# Helical minibinder design against a (2Fe-2S)-binding protein

The target is a (2Fe-2S)-binding protein from Bacillales. Its site combines a loop surface of glycine, cysteine and hydrophobic residues with flanking helices that present positively charged side chains.

Target sequence: MPTITYLTSGKSIEVGTEANLLRTSIRHGGEVPFKCGGGLCGTCRVKVVEGRENLSKVMRKEVDRIGREQIEEGYRLACQTFVNGDVTLVWGTDAESLPQPASSTRLANGRESAQPLSR

Starting binder sequence: PPPPSIVDAIFDFIFDQMNRFMDEIVDYIRRLLGGGGGDIDDIIADIIADIVNEFQDFILEILDRLD

The 67-residue binder engages this site with two helices. Its nonpolar side chains cover target I26, C36 and L40, while its aspartates form salt bridges with target R23, R27, K35, K61 and R65. All structures and outcomes here come from computation, not from measurement.

## Variant 1: R30K/A45K

R30K/A45K ranks better than the starting design and becomes the running best. In helix 2, K45 lies against target L40 as alanine did, and its longer side chain may cover the leucine more fully. Binder position 30 makes no steady contact before or after, but the effects of the two replacements cannot be separated.

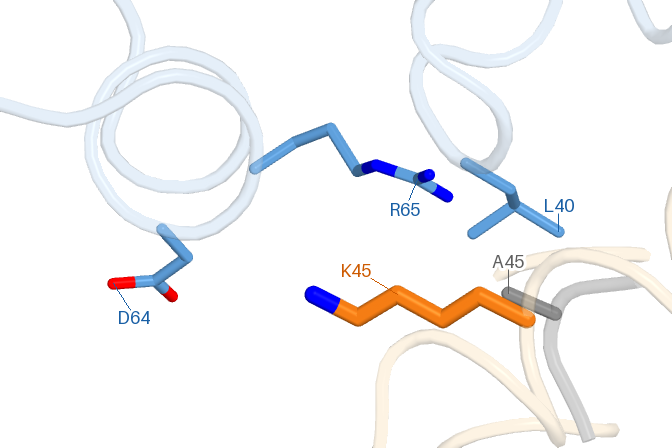
A45K beside target L40, D64 and R65, with the old side chain gray, the new one orange and target residues blue. Each close-up shows one of several predicted models, with close polar atoms joined by dashes; some don't hold up in repeat predictions, and the text doesn't count them.

## Variant 2: F11Q/N53E

F11Q/N53E is predicted to be tolerated, leaving the running best unchanged. In helix 1, Q11 gives up phenylalanine's contacts with target R23 and I26 but adds a hydrogen bond to target R27, possibly an even exchange. In helix 2, E53 rests against target K35 as asparagine did, forming no salt bridge.

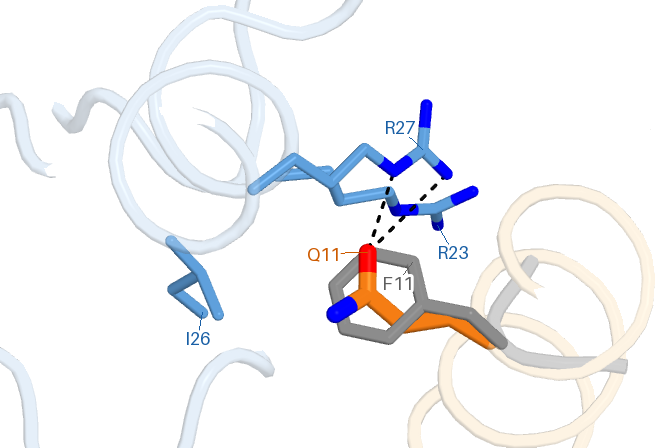
F11Q beside target R23, I26 and R27.

## Variant 3: N19E/N53E

With N19E/N53E the ranking is about the same, and neither replacement is kept. In helix 1, E19 retains the hydrogen bond to target Q80 and trades one to the target G37 backbone for a salt bridge with target K61. The new charge pair brings no net benefit in this combination.

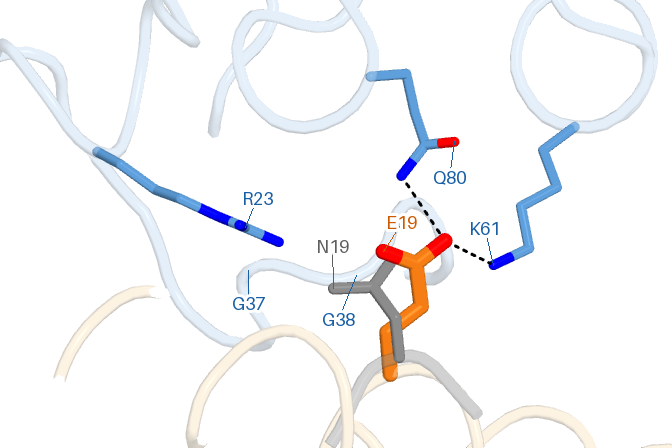
N19E beside target G37, G38, K61 and Q80.

## Variant 4: I43R/Q56L

I43R/Q56L gives a predicted gain, and both replacements are carried forward. Binder Q56 hydrogen-bonded to the target C36 backbone, whereas L56 lies against target F34, and neighboring binder V52 regains contact with target C36. Binder position 43 makes no steady contact, so improved hydrophobic packing along helix 2 is the likelier explanation.

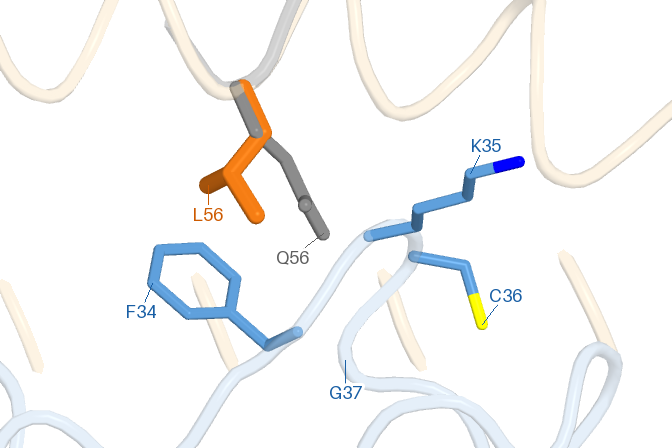
Q56L beside target F34, K35 and C36.

## Variant 5: M22N/D42E

M22N/D42E ranks lower than the running best and is dropped. In helix 1, N22 hydrogen-bonds to the target C36 backbone but puts a polar amide where methionine covered target C36 and L40. In helix 2, E42 keeps little of aspartate's contact with target R65. Either change could account for the loss.

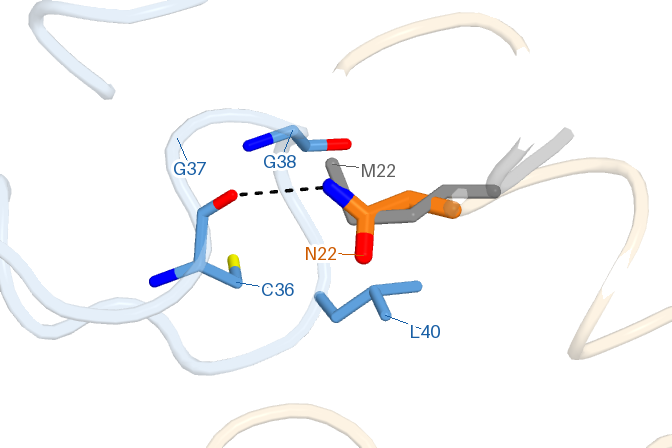
M22N beside target C36, G38 and L40.

## Variant 6: F15G/A49F

F15G/A49F is predicted to be severely damaging. The binder cannot be placed reliably, so only the old contacts offer clues. Glycine removes the ring that covered target R23 and I26 and may destabilize helix 1. Phenylalanine may be too bulky where binder A49 met target C36 and C41.

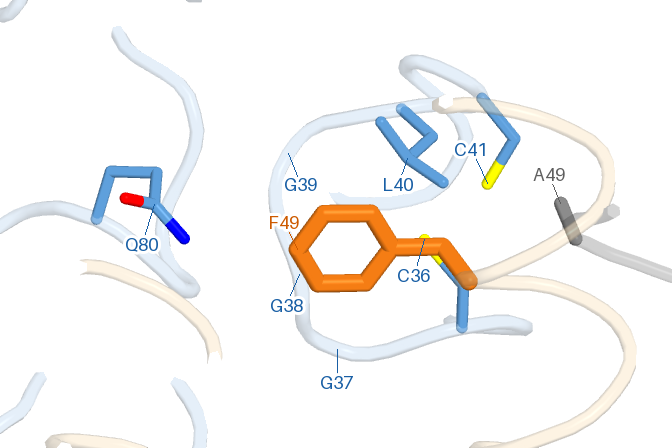
A49F laid onto the earlier design's pose, beside target C36, L40 and C41.

## Variant 7: F11Y/D12T

Predicted affinity is lower for F11Y/D12T. Binder Y11 still meets target I26 and R27 but no longer R23, and neutral threonine cannot maintain the salt bridge from binder D12 to that same arginine. The loss plausibly reflects this looser hold on target R23.

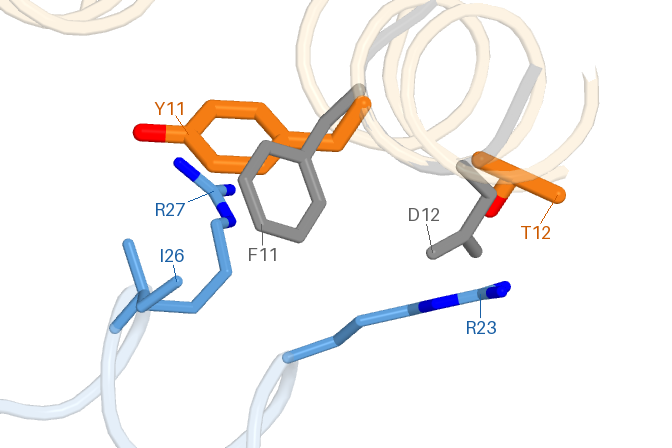
F11Y/D12T beside target R23, I26 and R27.

## Variant 8: V7T/K45A

V7T/K45A produces a large predicted loss. Binder position 7 only grazes target R27 either way, and A45 still touches target L40. Nearby, however, binder D42 and D46 lose contacts with target R65, which pairs with binder D39 instead. Together with variant 1, this suggests that K45 helps seat helix 2, although V7T may contribute.

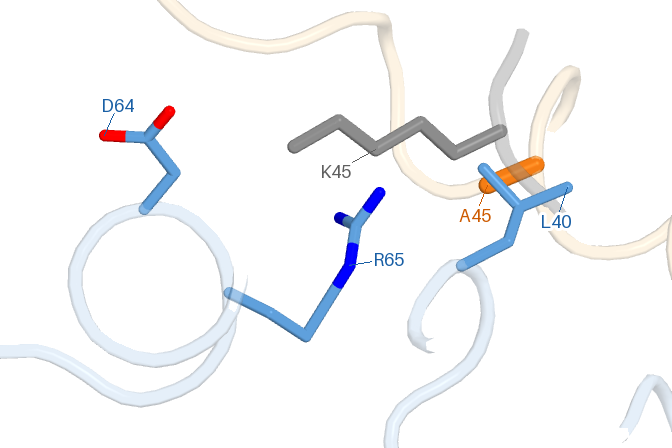
K45A beside target L40, D64 and R65.

## Variant 9: F11Q/D57K

F11Q/D57K ranks higher and becomes the running best. Binder Q11 lies along target R23 and R27 without reaching I26, while binder S5 and V7 gain contacts with target R27. K57, in helix 2, has no steady partner. Since F11Q also appears in the neutral variant 2, the source of the gain is uncertain.

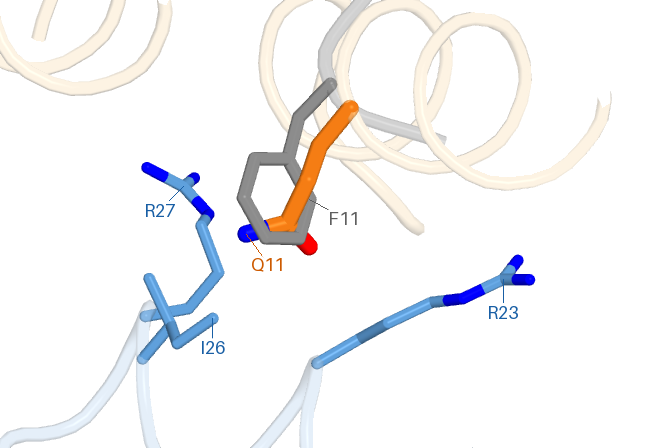
F11Q beside target R23, I26 and R27.

## Variant 10: P1S/N19E

P1S/N19E is predicted to be advantageous, and both replacements are kept. Binder E19 again pairs with target K61 and hydrogen-bonds to target Q80, while the binder's first residue loses contact with target M1. Charge complementarity may help, but the same salt bridge gives no gain in variant 3, so the accompanying replacements probably matter.

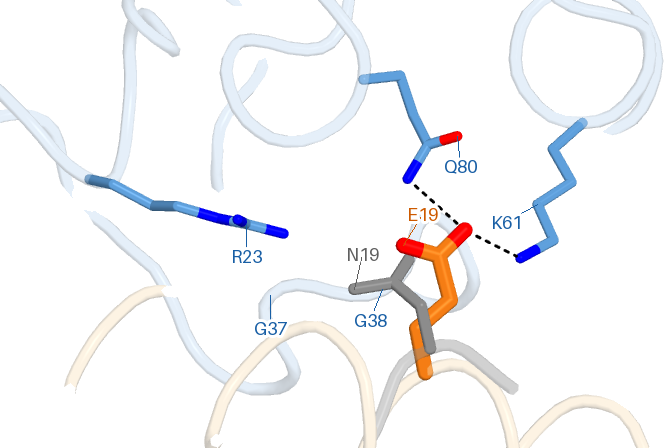
N19E beside target G37, G38, K61 and Q80.

## Variant 11: M22Q/N53E

M22Q/N53E ranks about level with the running best and is not adopted. Binder Q22 preserves methionine's contacts with target C36 and L40 and adds a hydrogen bond to the cysteine's backbone, while binder E53 stays against target K35. Glutamine's length may make it a better substitute than the asparagine of variant 5.

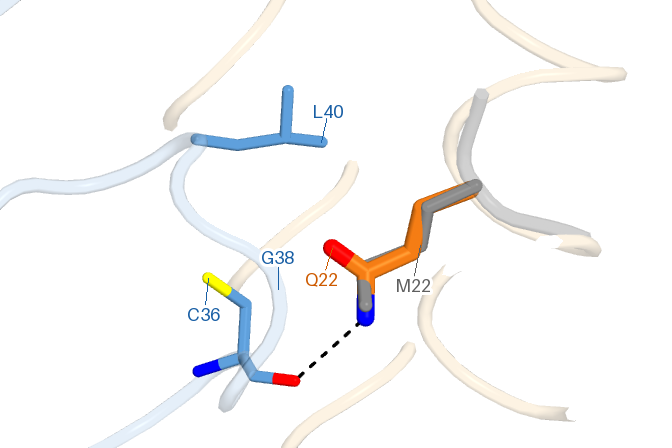
M22Q beside target C36, G38 and L40.

## Variant 12: P4D/Q11R

P4D/Q11R brings no clear predicted change, so the running best stands. Binder position 4 has no steady partner, and R11 makes only glancing contact with the like-charged target R27. That arginine exchanges a salt bridge with binder D67 for one with binder D12, which may compensate.

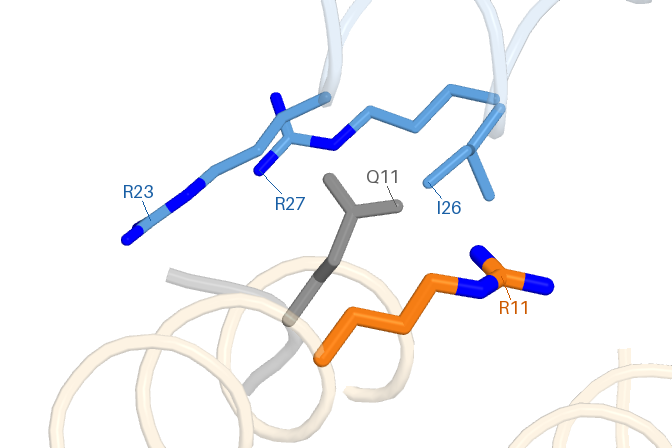
Q11R beside target R23, I26 and R27.

## Variant 13: F15M/D23Y

F15M/D23Y ranks far worse. Binder M15 still reaches target R23 and I26 but misses target G37. Farther along helix 1, Y23 hydrogen-bonds to the target backbone at G38 and L40 but forfeits the salt bridge with target K61. The new bonds apparently cannot offset losing the phenylalanine, the charge or both.

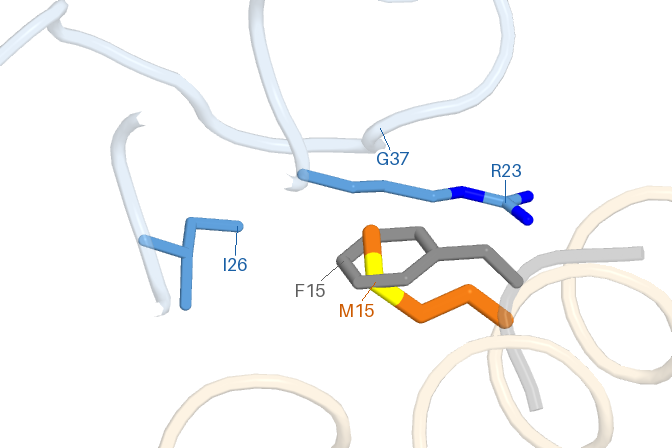
F15M beside target R23, I26 and G37.

## Variant 14: L60S/D67Y

Predicted affinity falls sharply with L60S/D67Y. Late in helix 2, L60 covered target I26 and F34, and the binder's terminal D67 paired with target R27. Neither new residue holds a contact. Because variants 2 and 12 tolerate losing that salt bridge, the missing leucine is the likelier cause.

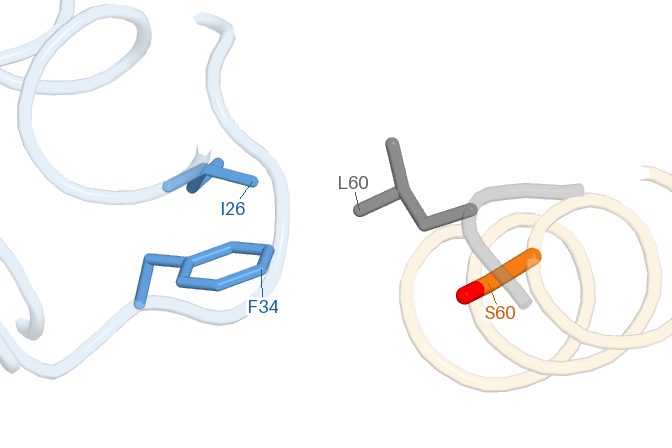
L60S beside target I26 and F34.

## Variant 15: F15L/N53S

F15L/N53S ranks much lower. Binder L15 touches target R23 but no longer I26 or G37, whereas binder S53 maintains contact with target K35. Binder V52 and L56 also lose target C36. As in variant 13, an aliphatic side chain seems unable to fill the space of the aromatic ring.

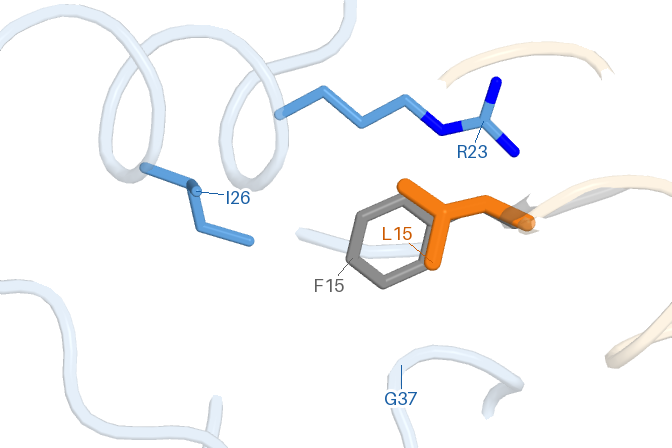
F15L beside target R23, I26 and G37.

## Variant 16: N53E/L56D

N53E/L56D gives a large predicted loss, with no dependable model of the complex. N53E appears in three tolerated variants, so suspicion falls on L56D. A carboxylate is costly to bury, and this one replaces a leucine that lay against target C36.

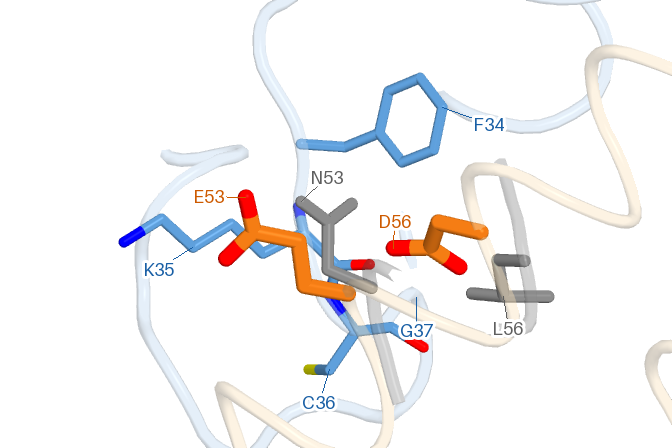
N53E/L56D laid onto the earlier design's pose, beside target F34, K35 and C36.

## Variant 17: D42N/L56Q

D42N/L56Q is predicted to be damaging and is dropped. Binder N42 still touches target R65 but lacks the charge for a salt bridge. Binder Q56 restores its hydrogen bond to the target C36 backbone, while binder V52 loses that cysteine. This agrees with variant 4 in suggesting a preference for leucine, though the lost charge may also count.

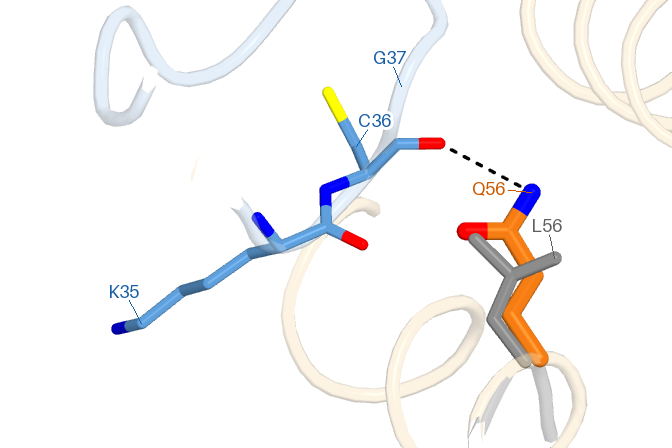
L56Q beside target K35, C36 and G37.

## The final design and what the target favors

The overall best is variant 10, which carries P1S/F11Q/N19E/R30K/I43R/A45K/Q56L/D57K. It ranks far better than the starting design, and its interface is predicted with confidence.

Final binder sequence: SPPPSIVDAIQDFIFDQMERFMDEIVDYIKRLLGGGGGDIDDRIKDIIADIVNEFLKFILEILDRLD

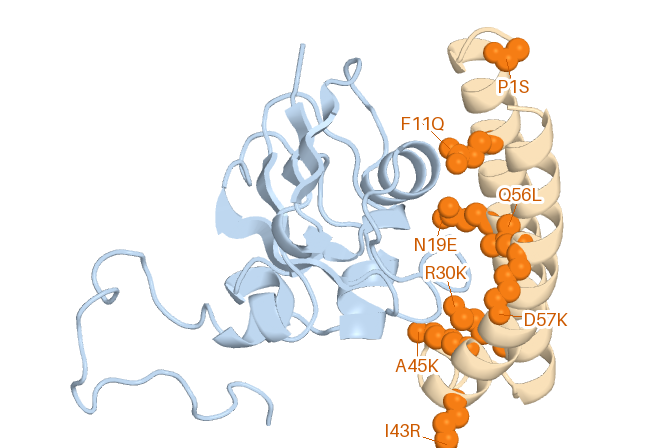
The final complex, with the target pale blue, the binder pale orange and side chains that differ from the start as orange spheres.

Because replacements come in pairs, preferences at single positions remain inferences. The predictions favor a hydrophobic center: aromatic binder F15 against target R23, I26 and G37, binder L60 against target I26 and F34, and binder L56 against target C36. Around target C36 and L40, they favor long side chains at binder positions 22 and 45, such as methionine and lysine respectively, and a small one at 49.

At the rim, they favor acidic binder residues: D12 facing target R23, E19 and D23 facing target K61, and D42 facing target R65. Binder positions 11 and 53 are more permissive. The changes to avoid, by these predictions, are shrinking F15, crowding position 49, placing short polar groups at 22, 56 or 60, and neutralizing the rim's acids, even in exchange for new backbone hydrogen bonds.